# A nanobody against a DUF4376 protein

Our starting design is a nanobody that sits against a helical face and neighbouring loops of a DUF4376 domain-containing protein from Phenylobacterium deserti.

The target: MPQPFEAFRRRKLAEVNAAYAEYLAKGFPTAPFEGEPEPETLQCRHDTDRTNWISLQIACFATRDAGLEGELIPAPGIRCTSNRMYRITYGDALARLWVLFDQANAAQANFWRLKDAVRDCPTRQALNDIDLSEGWP

The starting nanobody: QVQLQESGGGLVQPGGSLRLSCAASGSTFSRLNVGWYRQAPGKQRELVAAITRSGNTYYADSVKGRFTISRDNAKNTVYLQMNSLKPEDTAVYYCTASSFREQGYYWGQGTQVTVSS

In silico complex, binder last:
């Protein structure tokens, strides 16, 4: 039975999943908030985090369409990995979300690329040659 | 550690143009997200424009149609082309960058832009 090769492939897939999770766990640096010199990071570790950011992005686009991007987002604002919360304008939030999603989407694309590469490998040598550190934005 | 150096500021008459440059070193430039903030005396700083590592751009409403941000990865430089300048554009302009790899956010020293007759 060809169990050793398929077991090796399954292990490599698990390592790809772990690499992606480790990448996301670092958090996403964002510009310091007005009046605060301390750096902040945004969390986008999983679908729930991403859904919350998407909900804010939808509101940001709606206020932009209405000419209201100078209004403050609802309290308590954006919560960062520090657990500090910031009420910023919709325009500022949108700018930060553009950066966050650009980075997160590129990471997801690399995750899919690596999974496809592992799934499509024809030999053990080809699996060994896949560099799991390659391609992360 | 990323280091940022702004240049191109100066005195210009209303309706004039300036191009700011931000040269980056100390990290792979193509991975940086770069922004321009400005701060006028007595006012809080505000984001003016930003360009992500992939080339997506953002502009504050106050500068849309007048300012253009661009990047030249071969020269490790981000540009802010400022046209149709107004007195209210007078401020110190700061280049900023974020790097996922270094998990950091960096500021340049600033360059003065003064729009006055």

Every structure and binding effect here is inferred by computation, not observed. Numbering runs sequentially along each chain, without an antibody scheme.

The nanobody's CDR2 gathers around the target's W98 and D102, while CDR3 lies along the target loop from K26 to P32. Each candidate edits the parent, meaning the best design so far. Edited residues are always the binder's, and the partners they touch are the target's.

## CDR3 and CDR2 across the interface

We begin with S98T and Y105D. S98 grazes P29 and V99, while Y105 rests on T30, A31 and P32. The predicted outcome is a large loss of affinity, with no reliable pose. Trading a ring for a charge on this mostly nonpolar stretch may be costly, though the edits are not separated.

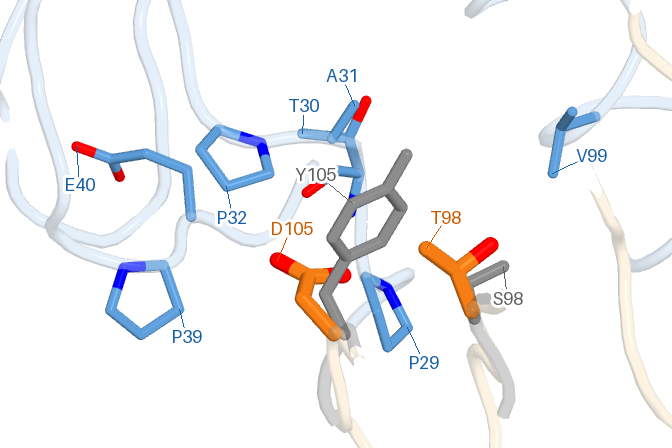
Y105D and S98T laid onto the parent's pose near target P29 to P32 and V99, with old side chains gray, new ones orange and target residues blue. Each close-up shows one of several predicted models, with close polar atoms joined by dashes; some don't hold up in repeat predictions, and the text doesn't count them.

Next come R101V and G104L, at residues that only brush W136 and P29, respectively. Judged against the parent, the modelled hold is looser. The pose is uncertain, and such light contacts explain little, though glycine may help shape the loop.

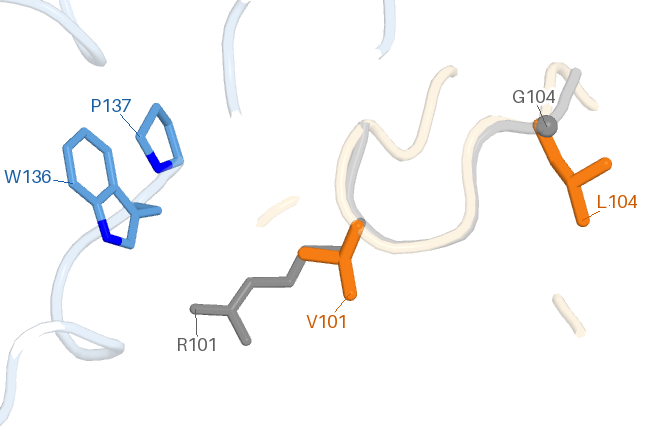
R101V and G104L with target W136 and P137.

Now take S54R, Y58K and F100L. S54 hydrogen-bonds to D102; Y58 bonds to the G91 backbone and touches A95; F100 lies against Y23, K26, F28 and target Q103. What the trio does, basically, is cut predicted binding sharply. No dependable pose emerges, and any of the three could be responsible.

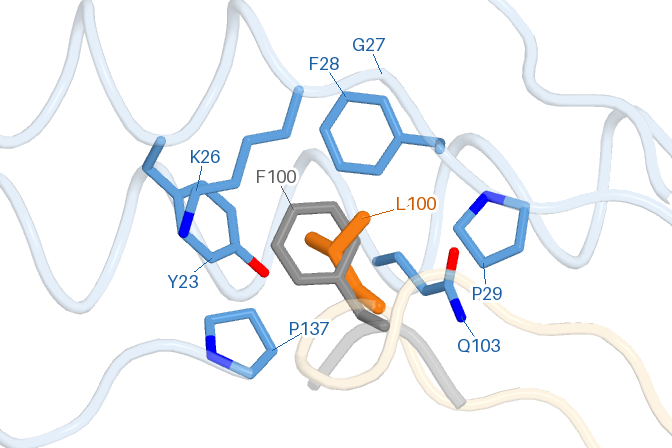
F100L among target Y23, K26, F28 and Q103.

Q103R replaces a binder glutamine that touches K26 and P29 and bonds to the G27 backbone. The prediction is a loss of affinity, with no settled pose. A positive charge beside K26 is plausibly unwelcome.

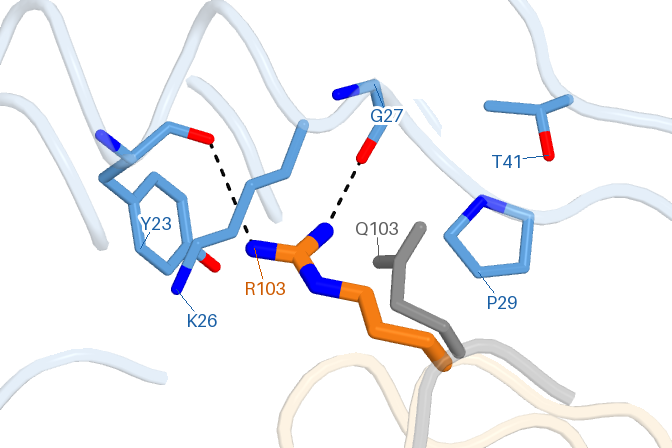
Q103R near target K26, G27 and P29.

R53E, Y58G and S99R arrive together. R53 forms a salt bridge and a backbone bond with D102 and touches P137; Y58 meets G91 and A95; S99 skims P29. The computed hold is far looser, and the placement unclear. Glutamate could repel D102, and glycine gives up the ring's contacts.

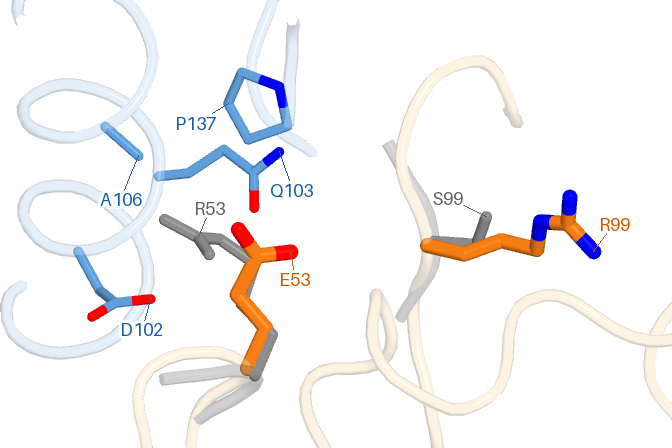
R53E and S99R laid onto the parent's pose near target D102, Q103 and P137.

Y105Q, alone, replaces the ring lying over T30, A31 and P32. It greatly reduces predicted binding, leaving no trustworthy pose. Even a neutral replacement fares badly, so the broad aromatic surface probably matters.

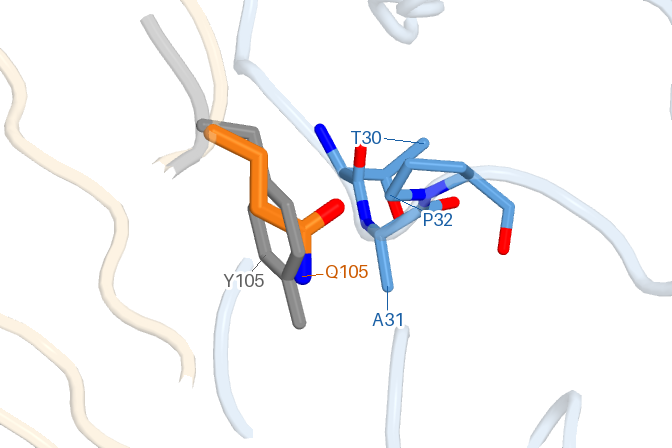
Y105Q laid onto the parent's pose beside target T30, A31 and P32.

F100E puts an acid where phenylalanine meets Y23, K26, F28 and target Q103. We get a large predicted loss of affinity and no clear pose. Partly burying a charge among aromatic rings likely costs more than K26 can repay.

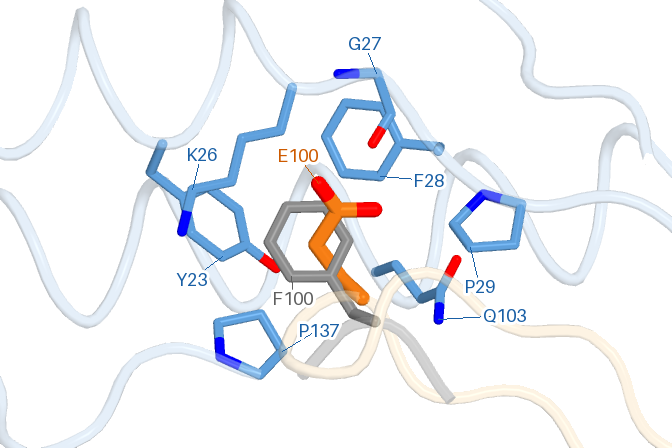
F100E among target Y23, K26, F28 and Q103.

With T57F and Y58I, we edit a threonine that grazes W98 and the tyrosine that meets G91 and A95. Against the parent, the modelled grip is much weaker, and the pose unresolved. Isoleucine lacks tyrosine's hydroxyl and flat face, though the added phenylalanine could also interfere.

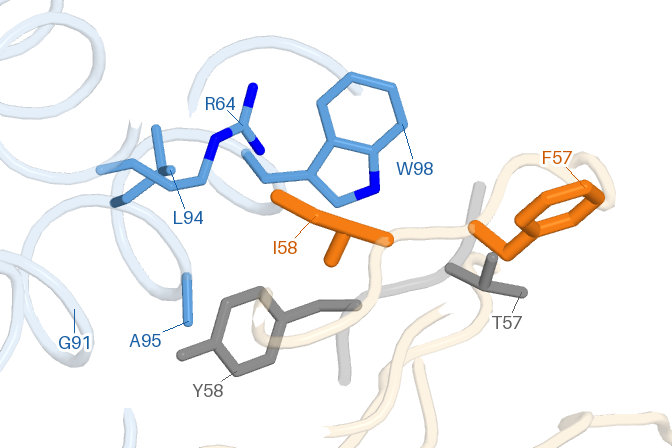
Y58I and T57F near target G91, A95 and W98.

F100V shrinks the side chain that sits against Y23, K26, F28 and target Q103. What this does is boost predicted binding. Valine keeps all four partners, perhaps fitting more easily. Binder N33 gains a hydrogen bond to target Q103 and Y105 reaches P39, while binder R31 and Q103 lose their bonds to the target backbone. This candidate becomes the parent.

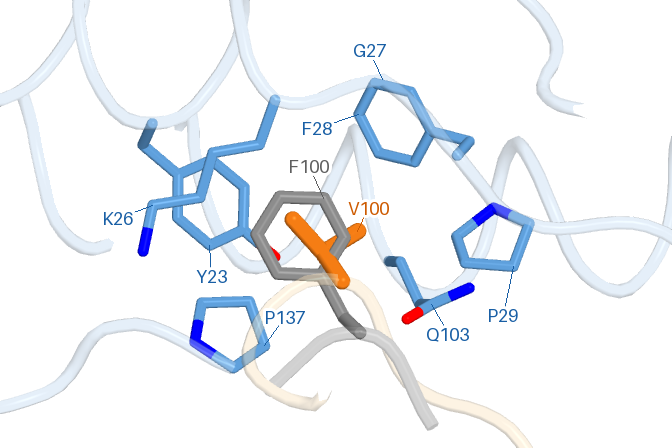
F100V among target Y23, K26, F28 and Q103.

## Around target W136, W98 and D102

Consider R101V with Q103D. In this parent, R101 bonds to the W136 backbone and binder Q103 leans on K26. The predicted result is lower affinity. Valine only grazes its neighbours, aspartate finds no lasting partner, and binder R53 loses its salt bridge to D102. Both shorter side chains seem to lack reach.

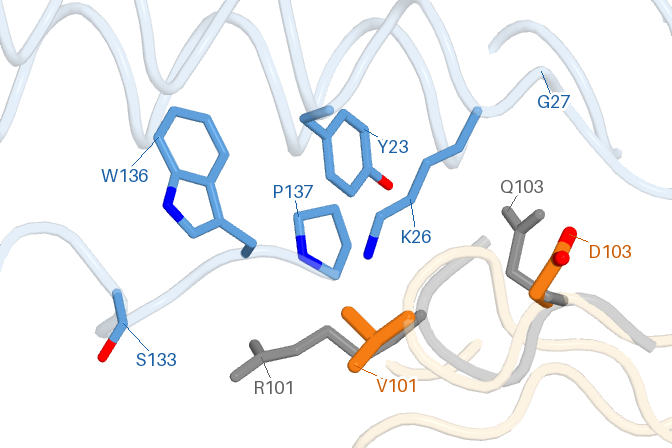
R101V and Q103D near target K26, W136 and P137.

T52S and N56L edit two residues that hydrogen-bond to D102, with N56 also touching W98. The modelled hold is firmer than the parent's. Serine keeps its bond and meets W98, while leucine makes only glancing contact. Binder L47 now touches A95, A50 touches W98, and D61 forms a salt bridge with target R64. The framework may be settling closer. Both edits carry forward.

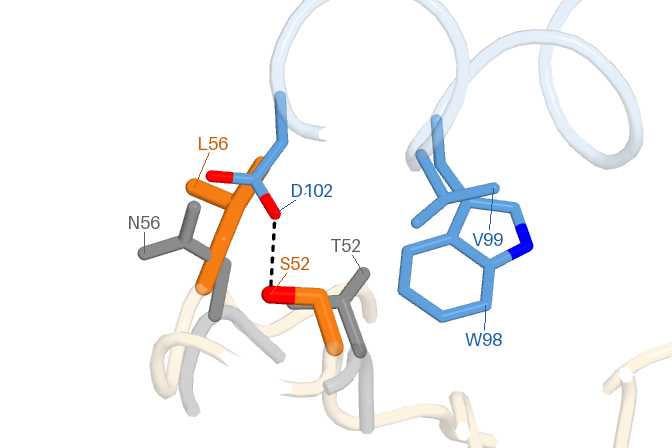
T52S and N56L beside target W98, V99 and D102.

Then come R31K, Y58M and Y105L. R31 brushes W136 and P137, Y58 now rests on A95 and W98, and Y105 covers P29 to A31 and P39. Together they slash predicted binding, and no firm pose remains. Losing both tyrosine rings is a plausible cause.

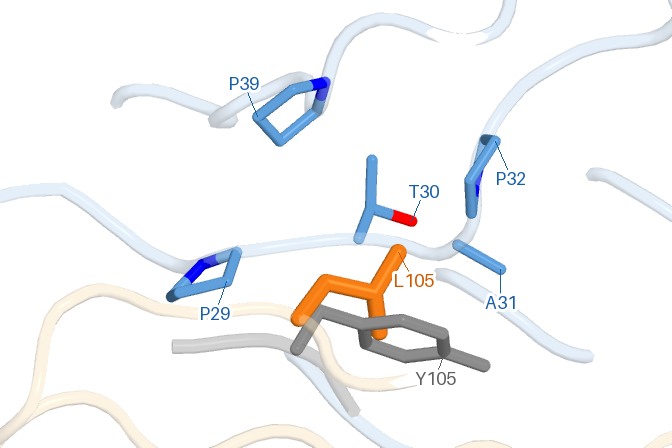
Y105L by target P29 to P32 and P39.

Next are V34I, S54R and L56Y. V34 and L56 graze W98, L56 also skims D102, and S54 bonds to D102. The forecast is a steep fall in affinity, without a credible pose. All three grow larger, so crowding is possible.

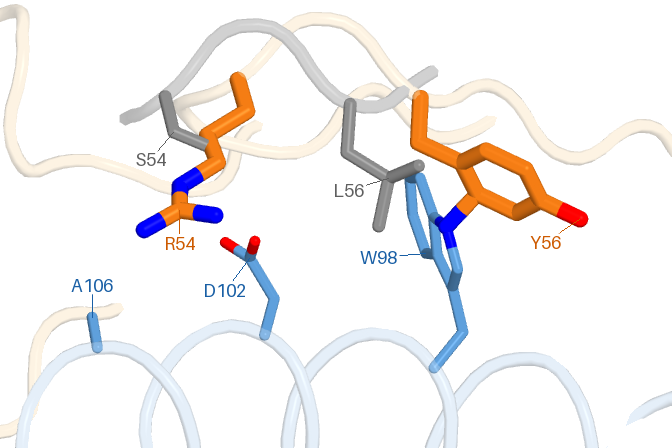
S54R and L56Y near target W98, D102 and A106.

N33S, V100E and G104W follow. N33 touches V99 and bonds to target Q103, V100 sits by Y23 and F28, and G104 brushes P29. The computed hold is far looser, with the pose in doubt. Glutamate at 100 is again suspect, though it has company.

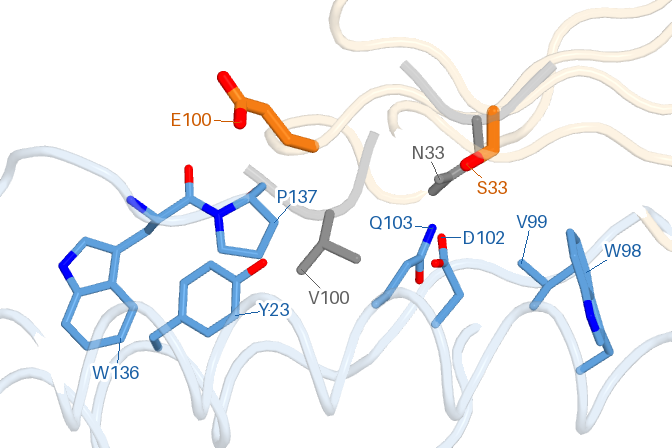
V100E and N33S near target Y23, V99 and Q103.

Now S54R comes alone, replacing the serine bonded to D102. Basically, it reduces predicted binding drastically, and no convincing pose is found. Despite the attractive charge, arginine may be too long here. It could also account for both earlier candidates that contained it.

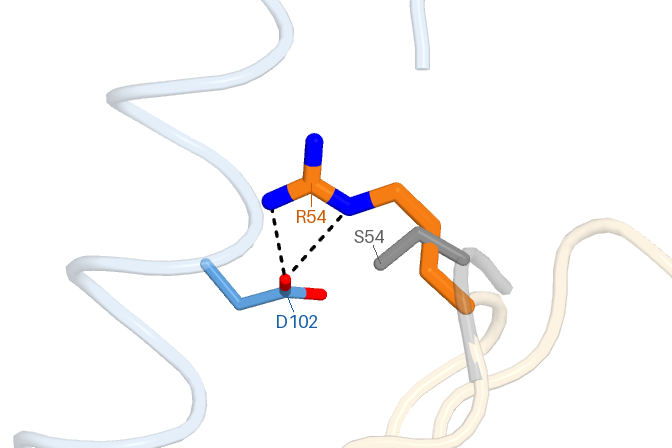
S54R beside target D102.

S52T is paired with R101K. S52 touches W98 and bonds to D102, and R101 bonds to the backbones of S133 and W136. The predicted outcome is a loss of affinity. Threonine keeps the D102 bond, but lysine makes neither backbone bond. The contacts gained by binder L47, A50 and D61 vanish, hinting that serine permits them, though the lysine clouds that reading.

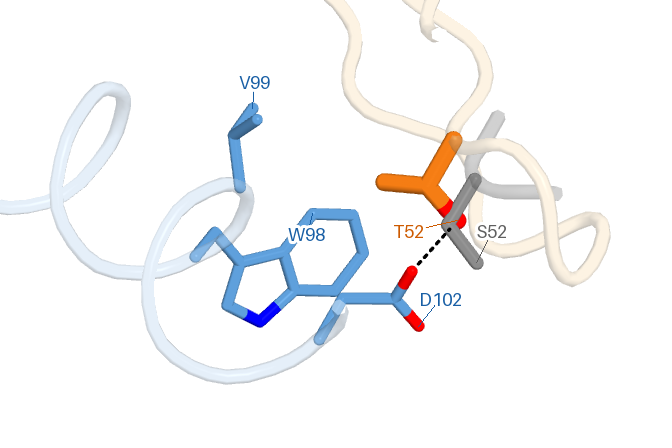
S52T beside target W98, V99 and D102.

## The D102 helix and the Y23 region

Take R53N, L56N and V100Q. R53 pairs with D102 and touches P137, L56 skims W98 and D102, and V100 meets Y23, K26, F28 and target Q103. Judged against the parent, the predicted hold is firmer. N53 bonds to target Q103 and keeps P137, while N56 regains its W98 contact and D102 bond. Q100 bonds to the Y23 and G27 backbones and lies against Y23, F28 and P29. Binder R45 also takes over from Q44 at target E34. Neutral amides seem to suit these sites, though no single edit can claim the gain. All three are kept.

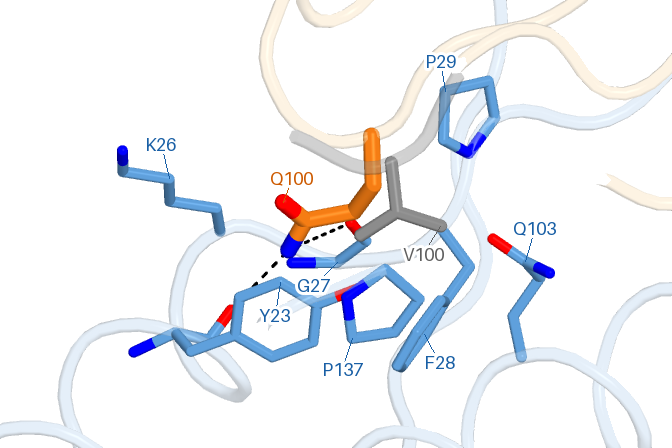
V100Q among target Y23, G27, F28 and P29.

N56R and Y58W edit the asparagine that meets W98 and D102 and the tyrosine on A95 and W98. What they do is greatly reduce predicted binding. Yet arginine forms a salt bridge with D102, and tryptophan keeps both partners. The contacts do not explain this loss.

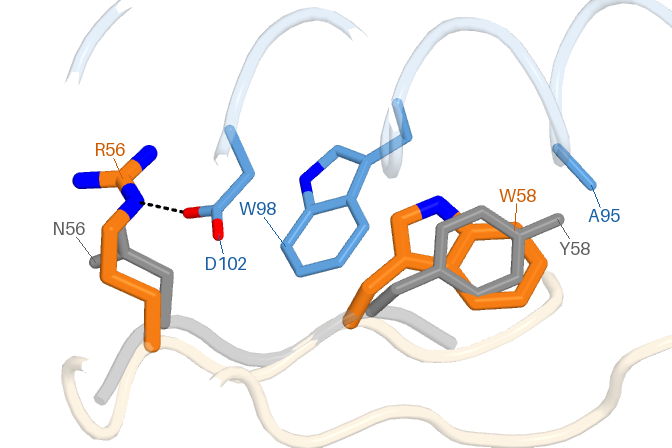
Y58W and N56R beside target A95, W98 and D102.

## What this target wants

The best design carries T52S, R53N and F100Q, with N56 restored. It is predicted to bind far better than the start, with a confidently modelled interface.

Its sequence: QVQLQESGGGLVQPGGSLRLSCAASGSTFSRLNVGWYRQAPGKQRELVAAISNSGNTYYADSVKGRFTISRDNAKNTVYLQMNSLKPEDTAVYYCTASSQREQGYYWGQGTQVTVSS

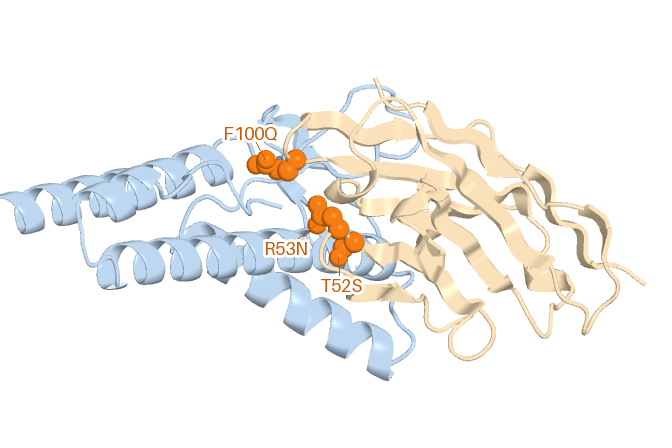
The final complex, with the target pale blue, the binder pale orange and side chains that differ from the start as orange spheres.

The predictions favor compact, neutral hydrogen-bonding groups along the target's helix: binder S52 and N56 for D102, and N33 and N53 for target Q103. They favor keeping binder Y105 over target P29 to P32, and Y58 on A95 and W98, although Y58 is never edited alone. Position 100 appears to want an uncharged side chain, with valine beating phenylalanine and glutamine adding backbone bonds in the best design. Binder Q103 is worth keeping for K26 and G27. The framework contributes too, with binder R45 pairing with target E34, and D61 with R64.

The predictions argue against glutamate at 100, arginine at 54 or 103, and giving up the ring at 105. Replacing R101 never helps in the combinations tried. An opposite charge nearby is not enough: on this surface, fit and well-placed hydrogen bonds appear to matter more.